Changing an antibody Fv against a plant lipid-transfer protein

The target was a non-specific lipid-transfer protein from flowering plants (Mesangiospermae). Its site was mostly helical, running from Asn26 to Met40, continuing through a loop to Ser48, Ala49 and Asp52, and taking in Ser76 to Val81.

Target sequence: MASLKVTMAFMMLLLLQESEAAISCNDVTKNLMPCVSYLMSGSGKPPSACCDGAKALSLAATSSDDKKAACECIKSVAGNVKYNAKLAEDLPGNCGITLPFSISAGIDCSKIS

The binder was an antibody Fv, numbered here sequentially along each chain.

Starting design: VH: EVQLVESGGGLVQPGGSLRLSCAASGFTLSNYFMHWVRQAPGKGLEWVAYIFPGINFKSYADSVKGRFTISADTSKNTAYLQMNSLRAEDTAVYYCARVDPVEGDDDDDYGPETIQYWGQGTLVTVSS VL: DIQMTQSPSSLSASVGDRVTITCRASQSIKNYLAWYQQKPGKAPKLLIYSASSLQSGVPSRFSGSRSGTDFTLTISSLQPEDFATYYCQQNKRLPYTFGQGTKVEIK

Co-folded model of the target and the binder:
Amino acid sequence: MASLKVTMAFMMLLLLQESEAAISCNDVTKNLMPCVSYLMSGSGKPPSACCDGAKALSLAATSSDDKKAACECIKSVAGNVKYNAKLAEDLPGNCGITLPFSISAGIDCSKIS
Amino acid sequence: EVQLVESGGGLVQPGGSLRLSCAASGFTLSNYFMHWVRQAPGKGLEWVAYIFPGINFKSYADSVKGRFTISADTSKNTAYLQMNSLRAEDTAVYYCARVDPVEGDDDDDYGPETIQYWGQGTLVTVSS
Amino acid sequence: DIQMTQSPSSLSASVGDRVTITCRASQSIKNYLAWYQQKPGKAPKLLIYSASSLQSGVPSRFSGSRSGTDFTLTISSLQPEDFATYYCQQNKRLPYTFGQGTKVEIK
């Protein structure tokens, strides 16, 4: 009786912990805010503030859940604005970083491991 | 001509609420970063929040997080700051501001987002 | 957060004087610095963006410069309309932060 109740509480705590990513969409937007105007209407190299934010996000997204949460946020944002797809595709390379996902409205975030 | 007109300021008791409005004209609000910056009487400038209405990007200063909500109604070309649980330290003139991208220098080809236009400000006084 | 340390907090000067105001960033902000002028009862007005670029309509007696994390606003020959409070602002990282201001007063 007491052992079963403790087991149930522990299972509930584990489920809550596993279902929650450490990275929020607020974290994503804060880091990538300096990239927005560049991706919409810029040219050439990304601003250093944009690259710093993208790097910080890349370093912070450590778990599969973190990477998926960031991906879903970016997908949602990109679906609501006209952006230059080439600049977005090239952004990680132009900033010298690797992201687990592309900056695109069309990405399938379920494939991120 | 770009214009920003704040309204909704006034006197309120601690713990009260106010909603500030920033009516924009001469441009489409959803295409720009809009900021709120405040200035306590006789003090300096403090950034409060931003929104990019087209994609609902928003963020808050730690001093107001959880109490203030920035929003926009693009059909009315108006940004809002809902201020709840007001404190005496929230007493300030509140400016709305439009931020534009600017030309970079030799180090960056594309420059920082810079406040190009300010409204006239609206005074919020939080006092017993 | 990036702190902006502005000095002096106030100064007195005469018309025609060369005035310099400094800001120091607590970390690198490259050229992500703006200077604003504010007169009593008015909104701030942009003077300099990207550390050294003059905003349209601002007189050429205003200039900005950068040396590492140190930034300077210079008024080469102070005019009566320049008596105001001046603020620097970094806009590289949120939260954007301002210097505490420099009040330029008539001597």
């Amino acid at each position: 009786m007491a052992s079963l109740k403790v087991t149930m509480a522990f299972m509930m705590l584990l489920l809550l912990q596993e279902s929650e990513a450490a990275i929020s969409c607020n974290d994503v937007t804060k880091n990538l805010m300096p990239c927005v105007s560049y991706l919409m209407s810029g040219s050439g190299k990304p601003p250093s503030a944009c690259c710093d934010g993208a790097k910080a996000l890349s370093l912070a997204a450590t778990s599969s859940d973190d990477k998926k949460a960031a991906c879903e946020c970016i997908k949602s944002v990109a679906g609501n604005v006209k952006y230059n797809a080439k600049l977005a595709e090239d952004l990680p390379g132009n900033c010298g970083i690797t992201l687990p996902f592309s900056i695109s409205a069309g990405i399938d975030c379920s494939k991120i491991s | 001509e770009v214009q920003l007109v704040e309204s909704g300021g006034g006197l309120v008791q601690p713990g009260g609420s106010l909603r500030l409005s920033c009516a924009a004209s001469g441009f489409t609000l959803s295409n720009y970063f809009m900021h709120w910056v405040r200035q306590a009487p006789g003090k300096g400038l403090e950034w409060v929040a931003y929104i990019f209405p087209g994609i609902n990007f928003k963020s808050y200063a730690d001093s107001v997080k959880g109490r203030f909500t920035i929003s926009a109604d693009t059909s009315k070309n108006t940004a809002y700051l809902q201020m709840n649980s007001l404190r005496a330290e929230d007493t300030a003139v509140y400016y709305c501001a439009r931020v534009d991208p600017v030309e970079g220098d030799d180090d960056d080809d594309y420059g920082p987002e810079t406040i190009q236009y300010w409204g006239q400000g609206t005074l919020v006084t939080v006092s017993s | 957060d990036i702190q902006m340390t502005q000095s002096p907090s106030s100064l007195s000067a005469s018309v025609g004087d060369r005035v310099t105001i400094t800001c120091r960033a607590s970390q690198s902000i490259k050229n992500y610095l703006a200077w604003y002028q504010q007169k009593p009862g008015k909104a701030p007005k942009l003077l300099i963006y990207s550390a050294s670029s003059l905003q349209s309509g601002v007189p050429s007696r205003f200039s900005g410069s950068r040396s590492g994390t140190d930034f300077t606003l210079t008024i080469s020959s102070l005019q009566p309309e320049d008596f105001a409070t001046y603020y620097c602002q970094q806009n590289k990282r949120l939260p954007y932060t301002f210097g505490q201001g420099t009040k330029v007063e008539i001597k």

All structures and binding outcomes were computed, and none was measured in the lab. Each mutant was built on the running best and compared with it.

Heavy-chain p.Asp109Asn appeared beneficial to predicted binding. In CDR-H3, Asp109 had only grazed target Lys45, whereas Asn109 hydrogen-bonded to the backbone of target Ser43. Neighbouring Tyr110 gained a bond to the target's Gly42 backbone. An amide can donate hydrogen bonds that a carboxylate cannot, which probably suited this loop. The change was carried forward.

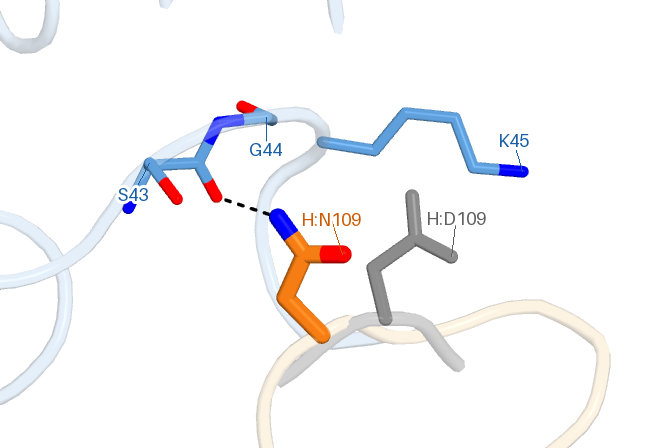
Heavy-chain p.Asp109Asn near target Ser43, Gly44 and Lys45, with the old side chain gray, the new one orange and target residues blue. Throughout, dashed lines are the polar contacts of just the one model drawn; only those that persist from model to model count as bonds in the text.

Heavy-chain p.Ile55Leu/p.Lys58Asn was a large predicted regression from the running best. In CDR-H2, Leu55 kept isoleucine's contact with target Val81 and added Val77, but Asn58 lost the bond that Lys58's backbone had made to target Thr29. Heavy-chain Phe57 also left target Leu32. The loop may have shifted, though neither change could be blamed alone.

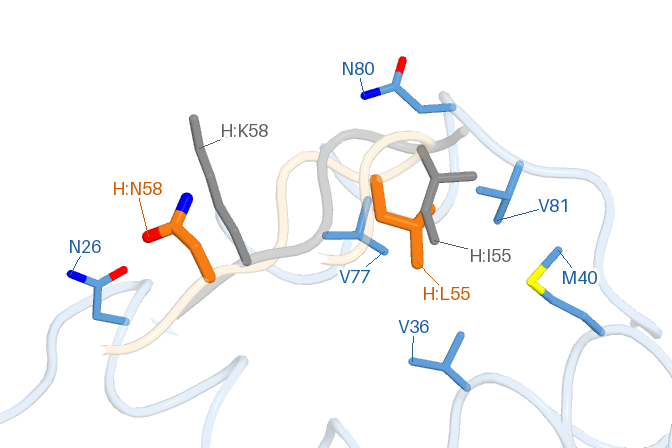
Heavy-chain p.Ile55Leu/p.Lys58Asn, with target residues including Val77, Asn80 and Val81.

Judged against the running best, heavy-chain p.His35Phe/p.Lys58Asn conferred essentially no change in predicted binding. Phe35 in CDR-H1 lay against target Met33, as histidine had, and this time Asn58 kept the backbone bond to target Thr29. Heavy-chain Glu113 reached Met33, while Tyr110 lost its bond to target Gly42. Asn58 thus seemed tolerable here, hinting that the previous loss involved Leu55. Neither change was kept.

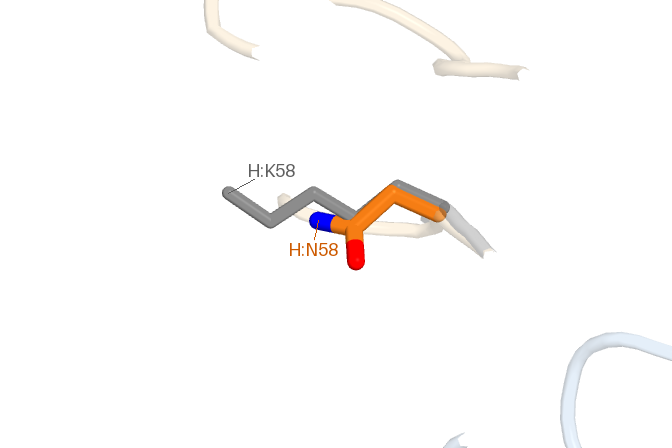
Heavy-chain p.Lys58Asn, with no target residue close enough to be drawn.

With heavy-chain p.Pro53Asp/p.Ile55Arg, predicted binding improved. Pro53 had made no steady contact, and Asp53 only brushed target Asn80. Arg55 rested against Asn80, where isoleucine had touched Val81. Heavy-chain Asn56 gained hydrogen bonds to target Ser76 and Asn80, although Phe57 lost target Leu32. A more polar CDR-H2 tip plausibly matched this polar helix end. Both changes were carried forward, their separate contributions unknown.

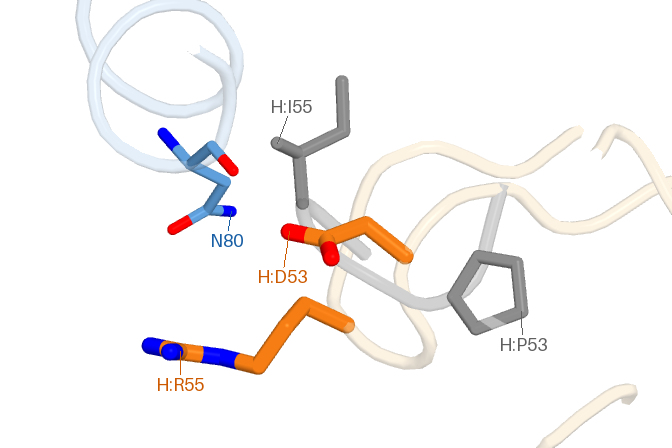
Heavy-chain p.Pro53Asp/p.Ile55Arg near target Asn80, with the old binder laid onto the new pose.

Heavy-chain p.Ser59Ile/p.Pro101Gly appeared severely detrimental to predicted binding. Ser59 in CDR-H2 had hydrogen-bonded to target Asn26 and nestled against Thr29 and Lys30, while Pro101 in CDR-H3 had skimmed target Ser37. The mutant could not be placed reliably on the target, so its contacts were unknown. Isoleucine may have crowded the helix, or glycine may have loosened CDR-H3.

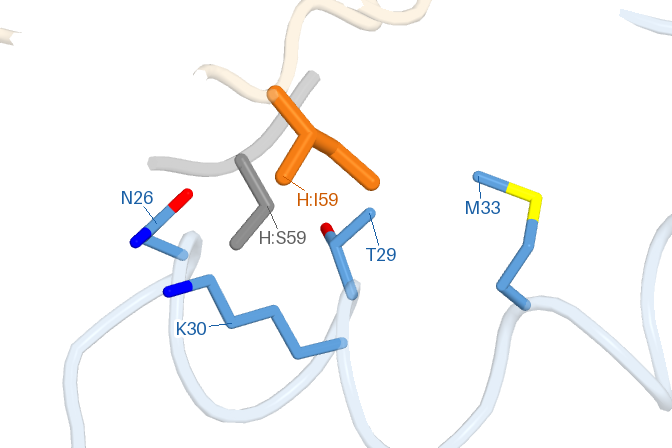
Heavy-chain p.Ser59Ile, with target Asn26, Thr29, Lys30 and Met33.

Light-chain p.Tyr32Trp marked a steep predicted step back from the running best. Tyr32 in CDR-L1 had lain against target Ser48 and Ala49 and hydrogen-bonded to their backbone. Trp32 kept only the packing on Ala49, and light-chain Lys92 lost packing against target Ser48 and Asp52. Heavy-chain Asp108 gained a bond to Ser48, but this did not compensate. The likely lesson was that tyrosine's hydroxyl and fit mattered more than a larger ring.

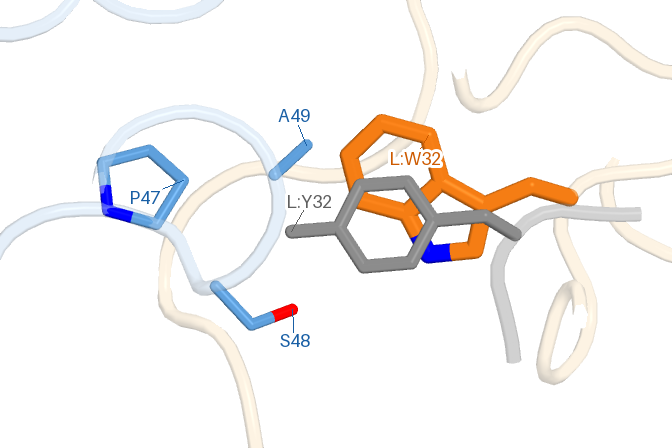
Light-chain p.Tyr32Trp, with target Pro47, Ser48 and Ala49.

Judged against the running best, heavy-chain p.Ser59Gln conferred diminished predicted binding. Gln59 kept serine's bonds to target Asn26 and added one to Thr29, but its neighbours paid for it. Heavy-chain Trp47 lost target Lys30, Tyr50 lost its bond to the Thr29 backbone, and Asn56 lost its bond to target Asn80. The longer side chain probably nudged the surrounding interface apart.

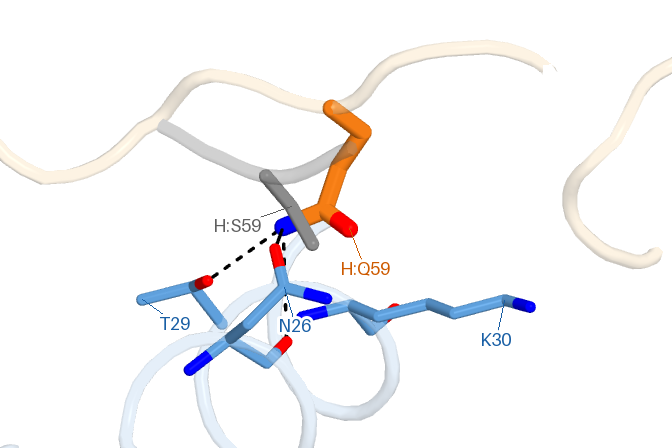
Heavy-chain p.Ser59Gln, with target Asn26, Thr29 and Lys30.

With heavy-chain p.Tyr50Arg/p.Phe52His, predicted binding weakened sharply. In CDR-H2, Tyr50 had bonded to the backbone of target Thr29 and covered Met33, while Phe52 had covered Val36 and Met40. No trustworthy pose emerged for the mutant. Charged or polar groups were presumably poor partners for this hydrophobic helix face.

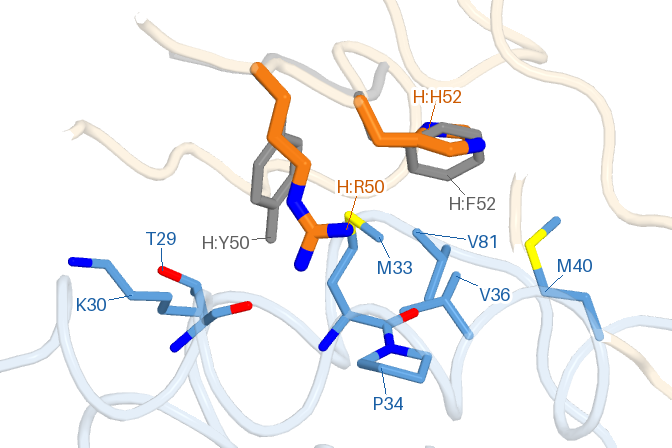
Heavy-chain p.Tyr50Arg/p.Phe52His laid onto the earlier design's pose, with target residues including Thr29, Met33, Val36 and Met40.

Heavy-chain p.Phe33Ala/p.Asn56Ile appeared strongly detrimental to predicted binding. Phe33 in CDR-H1 had pressed against target Met33 and Val36, whereas alanine made no lasting contact. Ile56 gave up asparagine's bonds to target Ser76 and Asn80, and neighbouring Arg55 slipped off Asn80. New backbone bonds from CDR-H3 did not make up for this. Lost hydrophobic cover, lost polar pairing or both could have been responsible.

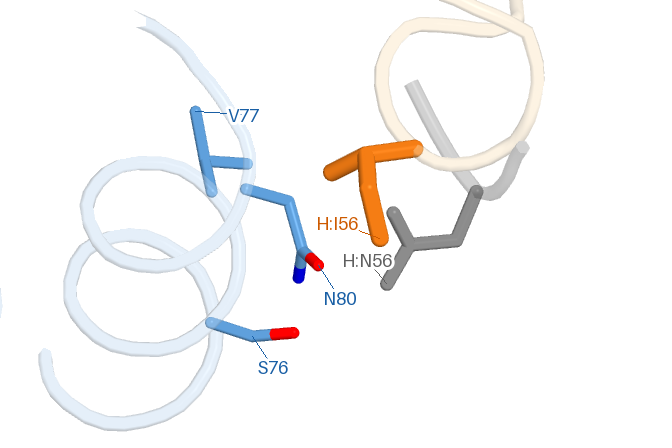
Heavy-chain p.Asn56Ile, with target Ser76, Val77 and Asn80.

Heavy-chain p.Ser59Ala with light-chain p.Ser53Thr was a predicted improvement on the running best. Ala59 stayed against target Thr29 and Lys30 but gave up serine's bonds to Asn26, and heavy-chain Tyr60 lost a backbone bond to Lys30. Light-chain position 53, in CDR-L2, had no steady target contact before or after. The contacts did not explain the gain, though smallness may have mattered more than hydrogen bonding at position 59. Both changes were carried forward.

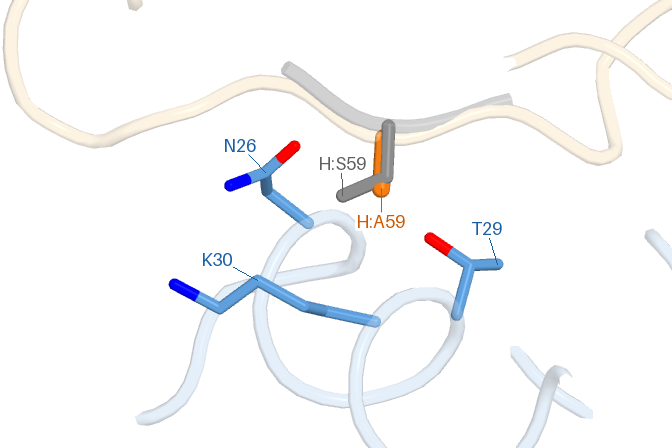
Heavy-chain p.Ser59Ala, with target Asn26, Thr29 and Lys30.

Judged against the running best, heavy-chain p.Ala59Thr with light-chain p.Lys92Arg conferred weaker predicted binding. Arg92 in CDR-L3 reproduced lysine's contacts, including the salt bridge to target Asp52. Thr59 added hydrogen bonds to target Thr29 and Lys30, but heavy-chain Asp62 lost its salt bridge to Lys30 and Tyr60 lost its packing on target Asn26. This echoed the glutamine mutant and suggested crowding at position 59, although arginine could not be cleared.

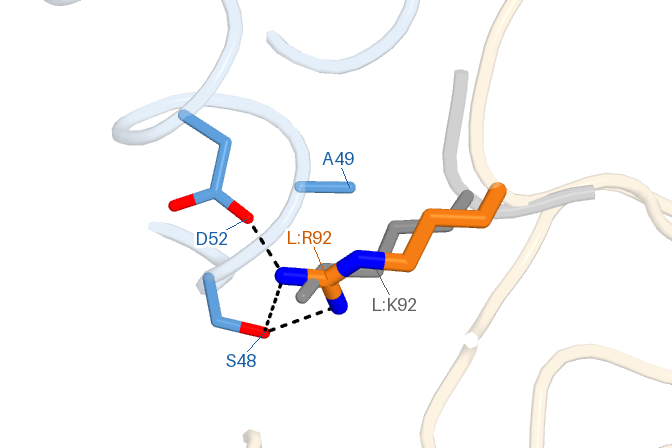
Light-chain p.Lys92Arg, with target Ser48, Ala49 and Asp52.

With heavy-chain p.Asn56Gly and light-chain p.Lys92Asp, predicted binding fell greatly. Glycine had no side chain to bond with target Ser76 and Asn80. Asp92 lost lysine's contacts with target Ser48 and Ala49 and put a negative charge beside target Asp52, probably turning attraction into repulsion. Both ends of the site suffered, so the loss could not be apportioned.

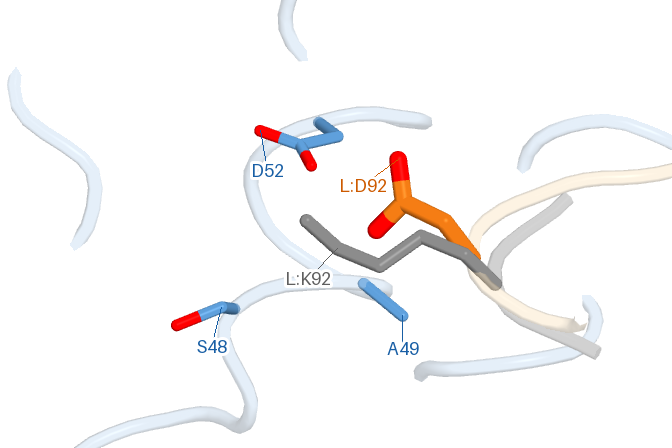
Light-chain p.Lys92Asp, with target Ser48, Ala49 and Asp52.

Heavy-chain p.His35Leu with light-chain p.Tyr32Asp appeared highly detrimental to predicted binding. His35 had only just reached target Met33, whereas Tyr32 had both packed against and bonded to target Ser48 and Ala49. The mutant's placement was too uncertain to read contacts from. Given the tryptophan result, losing tyrosine was the likelier cause, though leucine was never tested alone.

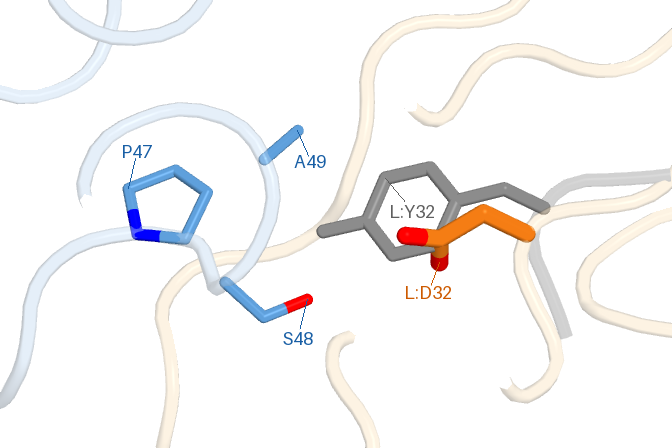
Light-chain p.Tyr32Asp, with target Pro47, Ser48 and Ala49.

Heavy-chain p.Phe33Tyr with light-chain p.Tyr96Arg was a major predicted regression from the running best. Both original rings had touched target Met33, with Tyr96 reaching it from CDR-L3, and Phe33 had also covered target Val36. The mutant found no dependable pose. Bringing a hydroxyl and a positive charge to this nonpolar patch may have been costly.

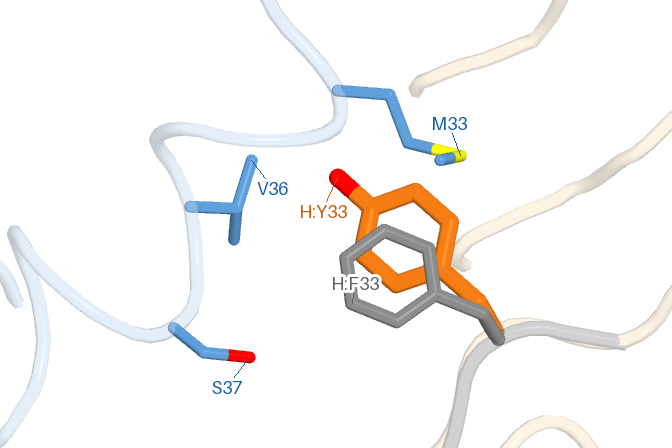
Heavy-chain p.Phe33Tyr laid onto the earlier design's pose, with target Met33, Val36 and Ser37.

Judged against the running best, heavy-chain p.Asn56Val with light-chain p.Leu94Phe conferred much poorer predicted binding. Val56 touched target Val77 and Asn80 but lacked asparagine's hydrogen bonds. Phe94 in CDR-L3 kept leucine's contacts with target Lys30 and Met33 and added Pro34, while heavy-chain Asp108 lost its hold on target Pro47 and Ser48. Every replacement of Asn56 had accompanied a large loss, which suggested that its amide mattered, though each came with a second change.

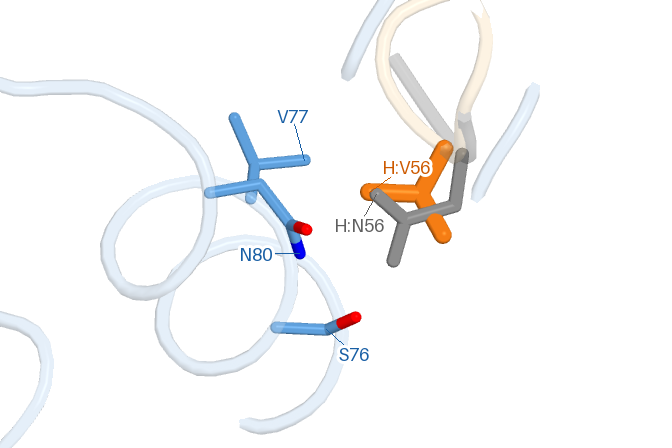
Heavy-chain p.Asn56Val, with target Ser76, Val77 and Asn80.

With heavy-chain p.Gln116Arg, predicted binding held about steady. Neither glutamine nor arginine at this CDR-H3 position made a stable contact with the target, so the added charge presumably had nothing to act on. The change was not kept.

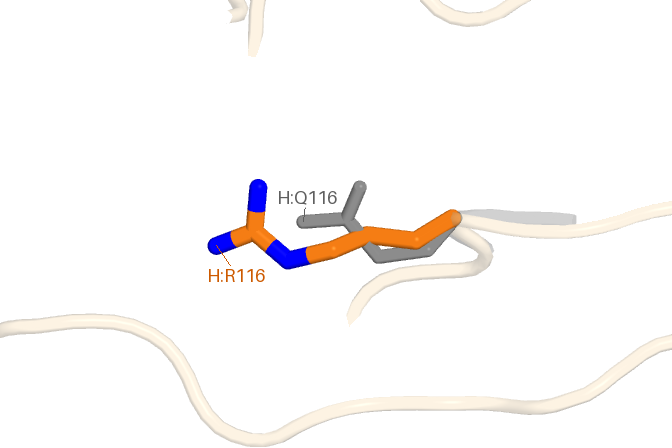
Heavy-chain p.Gln116Arg, with no target residue close enough to be drawn.

The overall best design carried heavy-chain p.Pro53Asp/p.Ile55Arg/p.Ser59Ala/p.Asp109Asn and light-chain p.Ser53Thr. It was predicted to bind far better than the starting design, and its interface was modelled with confidence.

Final design: VH: EVQLVESGGGLVQPGGSLRLSCAASGFTLSNYFMHWVRQAPGKGLEWVAYIFDGRNFKAYADSVKGRFTISADTSKNTAYLQMNSLRAEDTAVYYCARVDPVEGDDDDNYGPETIQYWGQGTLVTVSS VL: DIQMTQSPSSLSASVGDRVTITCRASQSIKNYLAWYQQKPGKAPKLLIYSASTLQSGVPSRFSGSRSGTDFTLTISSLQPEDFATYYCQQNKRLPYTFGQGTKVEIK

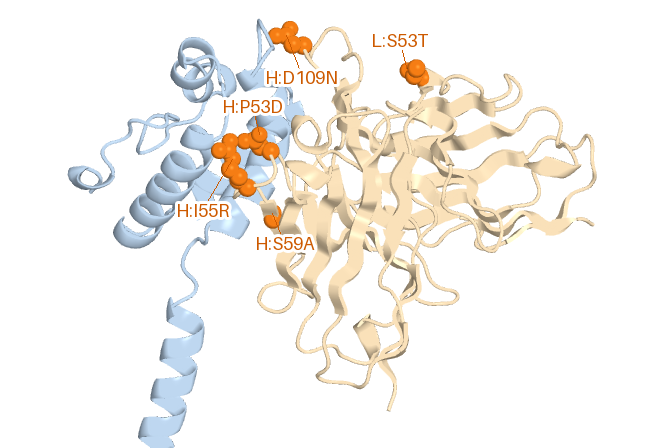
The whole final complex, with the target pale blue, the binder pale orange and side chains that differ from the start as orange spheres.

The predictions favored an aromatic core over target Met33, Val36 and Met40, supplied by heavy-chain Phe33, Tyr50, Phe52 and Phe57 and light-chain Tyr96. Around it they favored well-matched polar groups: heavy-chain Asn109 for the backbone of target Ser43, heavy-chain Asn56, flanked by Asp53 and Arg55, for target Ser76 and Asn80, and light-chain Tyr32 for the backbone of target Ser48 and Ala49. A positive side chain at light-chain position 92, preferably lysine, appeared to suit target Asp52. Heavy-chain position 59 fared best when small, leaving room for framework residues to meet target Asn26 and Lys30.

The predictions argued against enlarging heavy-chain position 59 or replacing light-chain Tyr32, even with another aromatic. On the weaker evidence of paired changes, they also disfavored shrinking the core rings or making them more polar, removing the heavy-chain Asn56 amide, and placing a negative charge beside target Asp52.